The starting design is an 81-residue minibinder that lays its third strand along a strand of its target, a thioesterase-like protein from Alphaproteobacteria, and rests its helix against the neighbouring surface. All structures and binding effects described here are computed predictions, not measurements.

Target sequence: MFTEAPLDCGRATVLPEWVDYNGHMNVGYYVLAIDQALDRSFDRFDCGKSYVERTNRSFFVLETHVRYLREVTVGAPLAFSFQLIGHDAKRLHYFIEMRHAEEGFLSATSEQIALHVDLGTRRTEVMPDHLQALFADMAAAHAALPAPEGLGRVMGLGRKS

Starting design: GRRLRARPRVEREPLEGLFDANGNPLARYTFYFDFEDEDGEPLFSQRITVTFRDEPSEVEPVIEVQLRRAERELGFEVDSN

Modelled complex:
């Protein structure tokens, strides 16, 4: 399950409250839609809200780079995928793609670095052994994937149609 | 306590010569969130970079979305005052 490559992070549908009068999904809702997909998946990894409540530890996202690539409209079916790029004892580096589930185009991406923190001491902390093992297995399974397009990309001068 | 304060700020960088699929110019927006406890002591910092249409009025909702995400992820209420 966690060794599927890339991981399926589920589906969503673009809601009416996510779009403006112009029919454009606001950039904040691209961020929100990806966050919701991650939140459900992280809870499955024992890294999400239930983990925070149980342990007073959290995976706190230090850095996110979101790229908006192509608009979606109300009612659009969305599919999300997750690729673990790297990890160490305290950190995760991963890449999420949001696609139109029927038309197949890539709509947005999110590249993130998360850090394991102890909320009581307010300091970084090595993640527990079971999570280190989980992410090591996931990384091994995902190593066969090509680097996702746009990973770590500095913006170029190309035009996109 | 269980309450944090946030000090969000945003920096905008127009991206010369880059356009979305509809021909709108692009910009890179970097949002910085510095979280503090009720006494003003710094706790966590976060940076979110978004490449989007160069439309500054459309990016402020990112702040609200991220503050609500932080509340869920950290289990704390976050005040942006």
């Amino acid at each position: 399950m966690f060794t599927e490559a890339p991981l399926d992070c589920g589906r969503a549908t673009v809601l009416p409250e996510w779009v403006d009068y112009n029919g454009h999904m606001n950039v904040g809702y691209y961020v929100l839609a990806i966050d919701q997909a991650l939140d459900r998946s992280f809870d499955r990894f024992d890294c999400g809200k239930s983990y925070v409540e149980r342990t007073n530890r959290s995976f706190f996202v230090l850095e996110t780079h979101v790229r908006y690539l192509r608009e979606v409209t109300v009612g659009a079916p969305l599919a999300f995928s997750f690729q673990l790029i790297g990890h160490d004892a305290k950190r995760l580096h991963y890449f999420i793609e949001m696609r139109h589930a029927e038309e197949g185009f890539l709509s947005a991406t999110s590249e993130q670095i998360a850090l394991h923190v102890d909320l009581g001491t307010r300091r970084t902390e090595v993640m527990p052994d079971h999570l280190q093992a989980l992410f090591a297995d996931m990384a091994a399974a995902h190593a066969a994937l090509p680097a996702p397009e746009g990973l770590g990309r500095v913006m170029g001068l190309g035009r996109k149609s | 306590g269980r309450r944090l304060r946030a000090r969000p700020r945003v920096e905008r960088e127009p991206l010369e010569g880059l356009f979305d699929a509809n021909g709108n110019p692009l910009a890179r927006y970097t949002f910085y969130f510095d979280f503090e406890d009720e006494d003003g002591e710094p706790l966590f910092s976060q940076r979110i970079t978004v490449t989007f249409r160069d439309e500054p009025s459309e990016v402020e909702p990112v702040i609200e979305v991220q503050l609500r995400r932080a509340e869920r992820e950290l289990g704390f209420e976050v005040d942006s005052n």

The binder's Arg47, Thr49 and Thr51 pair through their backbones with the target stretch from Leu62 to Tyr68. Binder Phe35, Phe44 and Leu74 gather around target Phe60, while Phe52 meets target Val27 and Tyr68. From the binder's helix, Arg69 and Arg72 form salt bridges with target Asp35.

With D20A+N22E+T49I in place, predicted binding rises. The binder's loop previously only grazed the target. Now Ala20 rests against target Tyr68, Glu22 hydrogen-bonds to that ring's hydroxyl despite the like charge of target Glu71 nearby, and binder Ala21 gains a backbone bond with target Leu69. Ile49 keeps the threonine's strand pairing and contact with target His65. The closer loop may explain the gain, though no change is isolated. All three are carried forward.

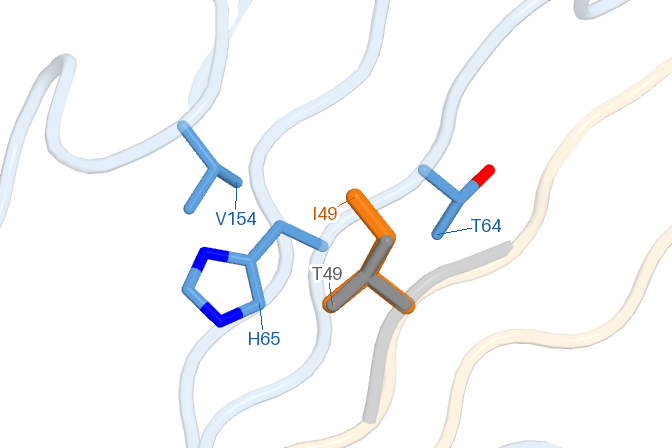
T49I beside target Thr64, His65 and Val154, with the old side chain gray, the new one orange and target residues blue. These views use one predicted model apiece and draw its polar contacts as dashes; the text counts only contacts that most of the models share.

The variant E22N+I49T+T51I is predicted to bind less well than the best design so far. Restoring Asn22 removes the hydrogen bond to target Tyr68, and binder Ala21 loses its hold on target Leu69 and Arg70. Thr49 pairs as before, but Ile51 gives up the backbone bond with target Tyr68, suggesting that this end of the strand loosens. The changes are dropped.

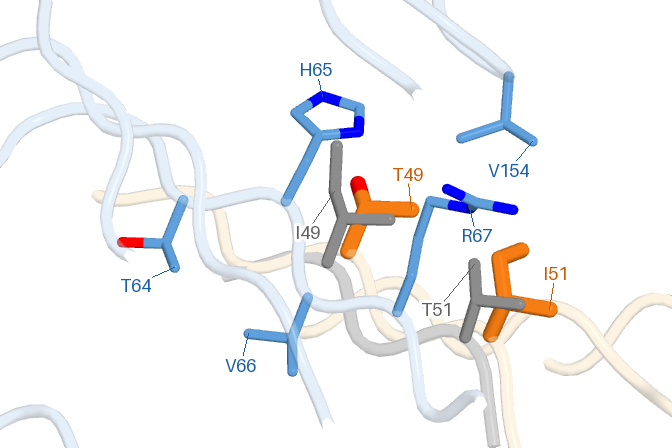
I49T and T51I with target Thr64, His65, Val66, Arg67 and Val154.

Under F35Y, the modelled interface becomes weaker. Tyrosine touches target Phe60 as phenylalanine did, but binder Ala20 and Ala21 lose their contacts elsewhere. The added hydroxyl may be awkward in a nonpolar cluster, although the local contacts do not explain the loss. Phe35 stays.

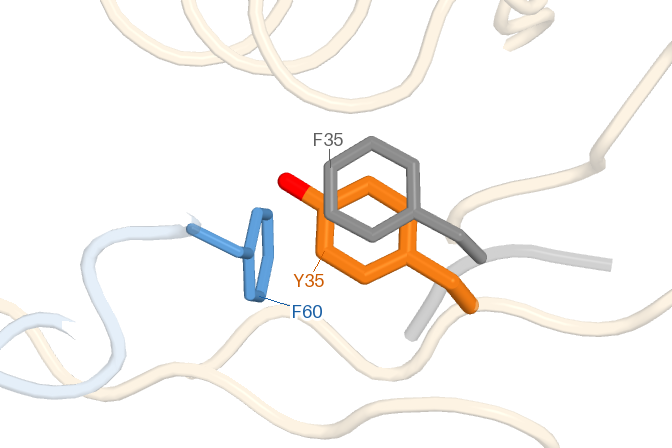
F35Y next to target Phe60.

T51D probably boosts affinity, according to the prediction. Aspartate keeps the backbone bonds with target Val66 and Tyr68, and trades threonine's contact with target Arg67 for a hydrogen bond to target His65. A short, negative side chain plausibly suits a spot flanked by histidine and arginine. This change is kept.

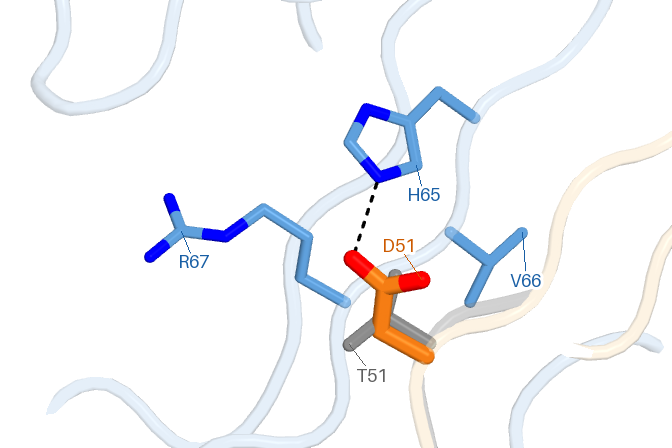
T51D among target His65, Val66 and Arg67.

For I48K+R69F+L74V, the computed change in binding is a large decrease, and the binder can no longer be placed reliably. Previously Ile48 lay against target Thr64, Arg69 made a salt bridge with target Asp35, and Leu74 touched target Phe60. Phenylalanine cannot supply that salt bridge, valine has less reach, and lysine brings charge to the paired strand. Any could be responsible, and none is retained.

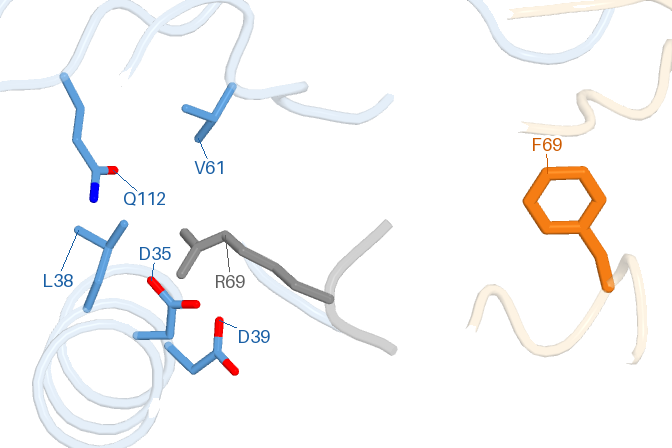
R69F laid onto the earlier design's pose, with target Asp35, Leu38, Asp39, Val61 and Gln112.

The prediction is that E55Q+E58D strengthens the interface. Binder position 55 has no lasting target contact before or after. Glu58 only brushed target Asn26 and Val27, whereas Asp58 hydrogen-bonds to Asn26 through its own backbone. The shorter side chain may help the loop settle, though losing the charge at 55 could also matter. Both changes go forward.

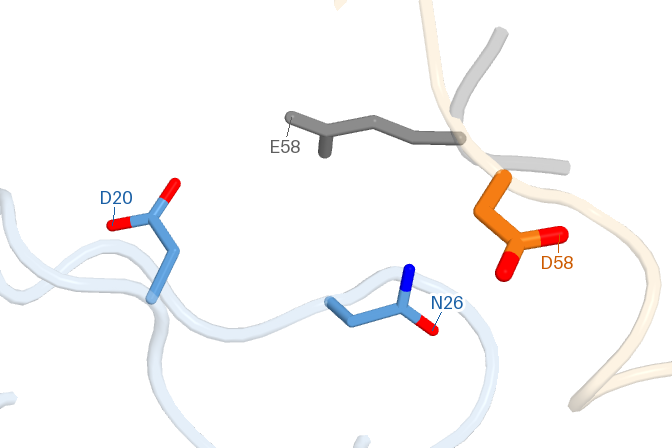
E58D near target Asp20 and Asn26.

With F52M+R53P+V65T in place, predicted binding stays about level. Met52 retains target Val27 but lets go of Tyr30 and Tyr68. Pro53 still touches target Tyr68 while surrendering arginine's hydrogen bonds and its salt bridge with target Glu71. Thr65 keeps valine's contacts with target Val31 and Leu32 and adds a hydrogen bond to the backbone of target Gly28. Gains and losses may cancel, and the variant is not adopted.

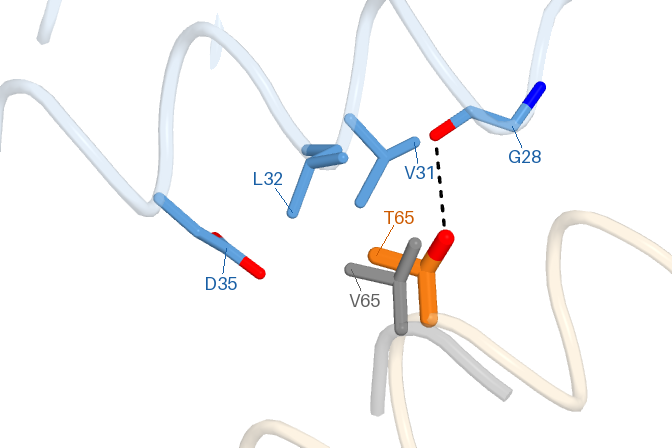
V65T with target Gly28, Val31, Leu32 and Asp35.

Taken alone, R53P receives a roughly neutral prediction. The arginine's bonds to target Met25, Tyr68 and Glu71 disappear, leaving proline against the Tyr68 ring. Those polar links apparently contribute little overall, perhaps because water competes for them. Arg53 remains in the best design so far.

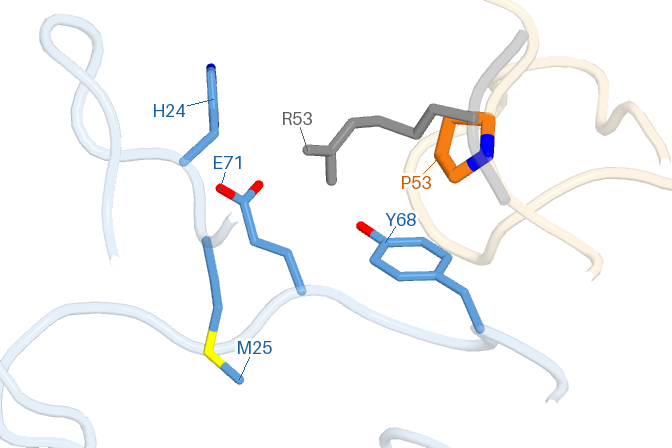
R53P with target His24, Met25, Tyr68 and Glu71.

Under P61I+V62I, the modelled interface becomes much weaker. Ile61 extends beyond proline's contact with target Asn26 to Gly28 and Tyr29, while Ile62 shifts from target Val27 to Gly28. Binder Asp58 loses its backbone bond to target Asn26. The added bulk probably disturbs a close fit at this end of the helix, so touching more residues brings no benefit. Both changes are discarded.

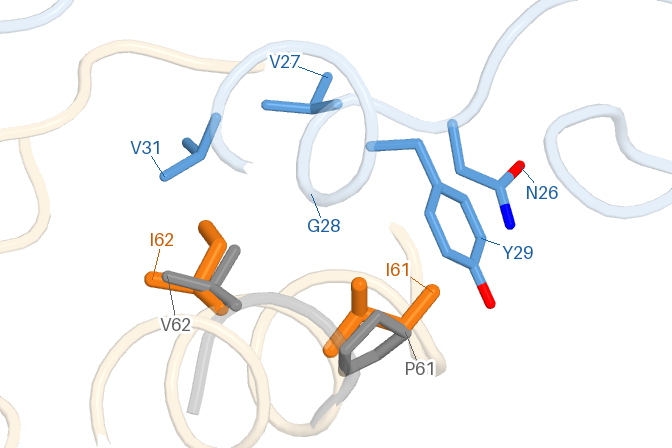
P61I and V62I facing target Asn26, Val27, Gly28, Tyr29 and Val31.

D51F+V65I is expected to lower affinity sharply, and no dependable bound arrangement emerges. Phenylalanine cannot make Asp51's side-chain hydrogen bond to target His65, and isoleucine adds bulk where Val65 fitted against target Val31 and Leu32. Their effects cannot be separated, and neither is kept.

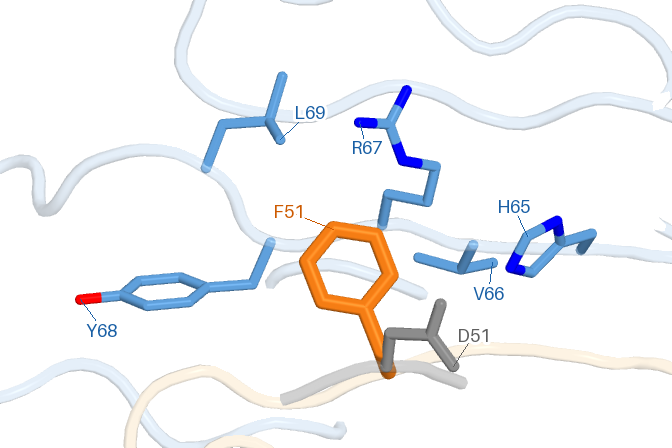
D51F laid onto the earlier design's pose, with target His65, Val66, Arg67, Tyr68 and Leu69.

For I49V+F52M, the computed result is a decrease in binding. Val49 preserves strand pairing but no longer reaches target Val154, and Met52 again loses target Tyr30 and Tyr68. Since Met52 was tolerated in an earlier combination, either the shorter residue at 49 matters or the earlier partners compensated. Ile49 and Phe52 stay.

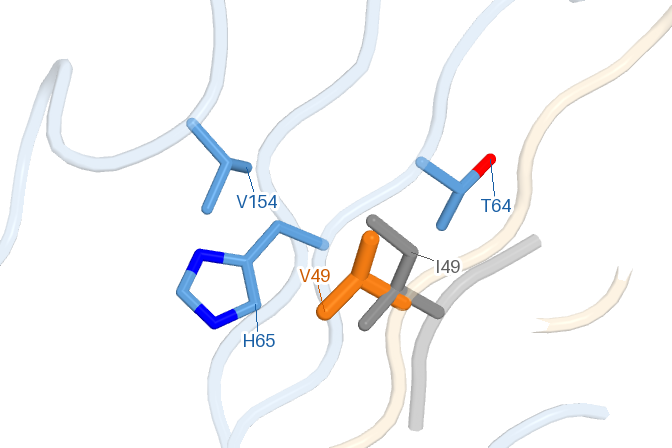
I49V with target Thr64, His65 and Val154.

The prediction is that P61I+V65T+Q66F greatly weakens the interface. Ile61 moves from target Asn26 to Gly28, and Thr65 loses target Leu32. Phe66 reaches target Val31 and Thr64, where glutamine had no lasting contact, but binder Ala21 and Glu22 lose their bonds to the backbone of target Leu69 and Glu71. Extra bulk on the helix may unseat the distant loop. The variant is set aside.

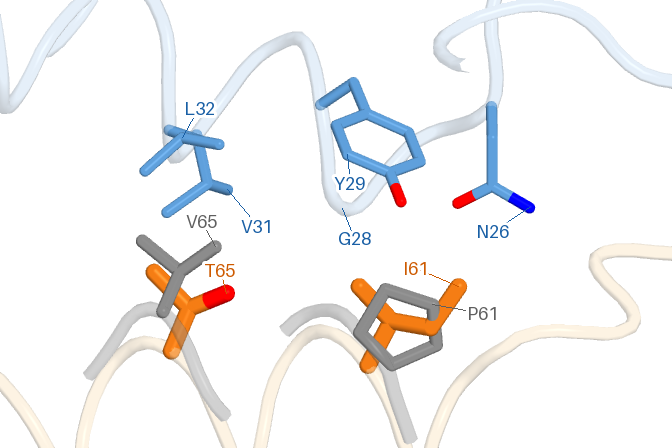
V65T and P61I with target Asn26, Gly28, Tyr29, Val31 and Leu32.

With N24W+I49L+F52I in place, predicted binding falls steeply. Trp24 finds no stable partner where asparagine grazed target Tyr68. Leu49 keeps the strand pairing but misses target Val154, and Ile52 holds target Tyr68 without Val27 or Tyr30. The binder shifts, and its Ala20 and Glu22 lose contacts. Poorer nonpolar fit is a plausible cause, and these changes are dropped.

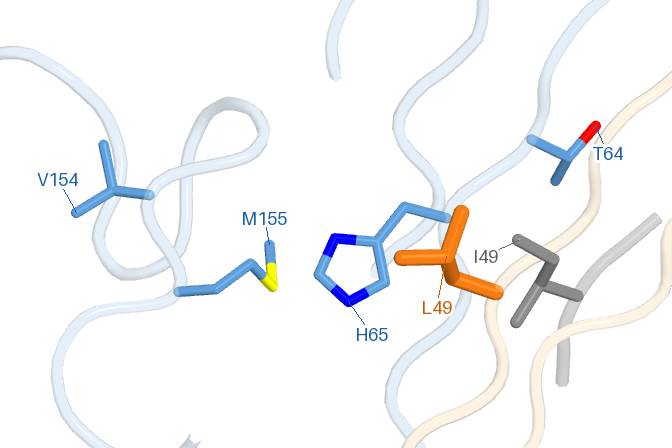
I49L with target Thr64, His65, Val154 and Met155.

The variant L18E+I48H+R53P is predicted to gain in binding. Leu18 had no persistent partner, but Glu18 forms a salt bridge with target Arg153. His48 hydrogen-bonds to target Thr64, which isoleucine merely touched, and Pro53 again exchanges arginine's polar links for simple contact with target Tyr68. Because R53P alone was neutral, the gain probably comes from Glu18, His48 or both. All three are carried forward.

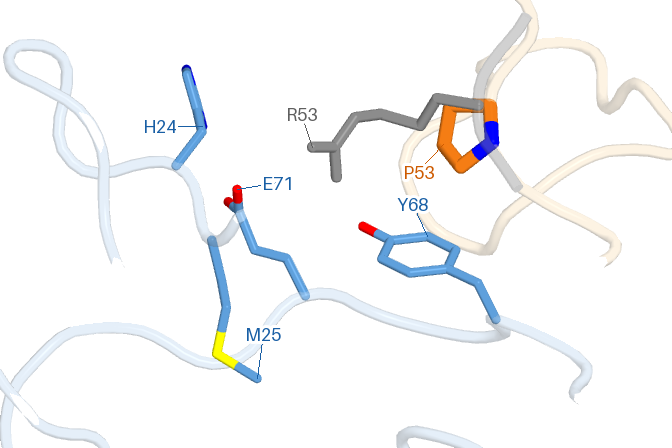
R53P alongside target His24, Met25, Tyr68 and Glu71.

Under P61I+V62I+V65T, the modelled interface becomes weaker. Both isoleucines again press toward target Gly28, while Thr65 keeps valine's contacts with target Val31 and Leu32. Binder Asp58 loses its bond to target Asn26, and Phe52 loses target Tyr30. Crowding is again a reasonable inference, and the changes are not kept.

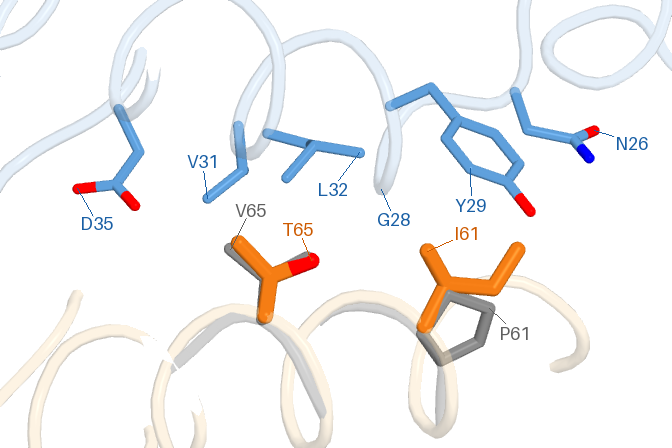
V65T and P61I with target Asn26, Gly28, Tyr29, Val31, Leu32 and Asp35.

The best design overall carries L18E+D20A+N22E+I48H+T49I+T51D+R53P+E55Q+E58D and is predicted to bind far better than the start, with a confidently modelled interface.

Final design: GRRLRARPRVEREPLEGEFAAEGNPLARYTFYFDFEDEDGEPLFSQRHIVDFPDQPSDVEPVIEVQLRRAERELGFEVDSN

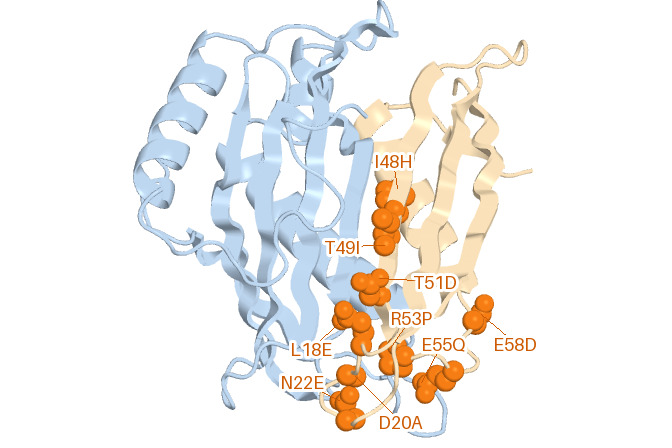
The whole final complex, with the target pale blue, the binder pale orange and side chains that differ from the start as orange spheres.

Against this target, the predictions favor a binder strand that pairs along target Leu62 to Tyr68. The clearest side-chain preference is aspartate at binder position 51, beside target His65 and Arg67. Other support comes mostly from combined changes: histidine at 48 for target Thr64, isoleucine at 49 for target Val154, and phenylalanine at 52 among target Val27, Tyr30 and Tyr68. Position 53 accepts arginine or proline.

Around that strand, the favored design places binder Ala20 and Glu22 against target Tyr68, Glu18 by target Arg153, and Asp58 by target Asn26. It keeps nonpolar side chains around target Phe60 and arginines facing target Asp35. The predictions argue against tyrosine at binder position 35 and against combinations that put larger hydrophobic residues at 51, enlarge the helix face at 61 and 62, or remove Arg69 while altering its neighbours at the interface.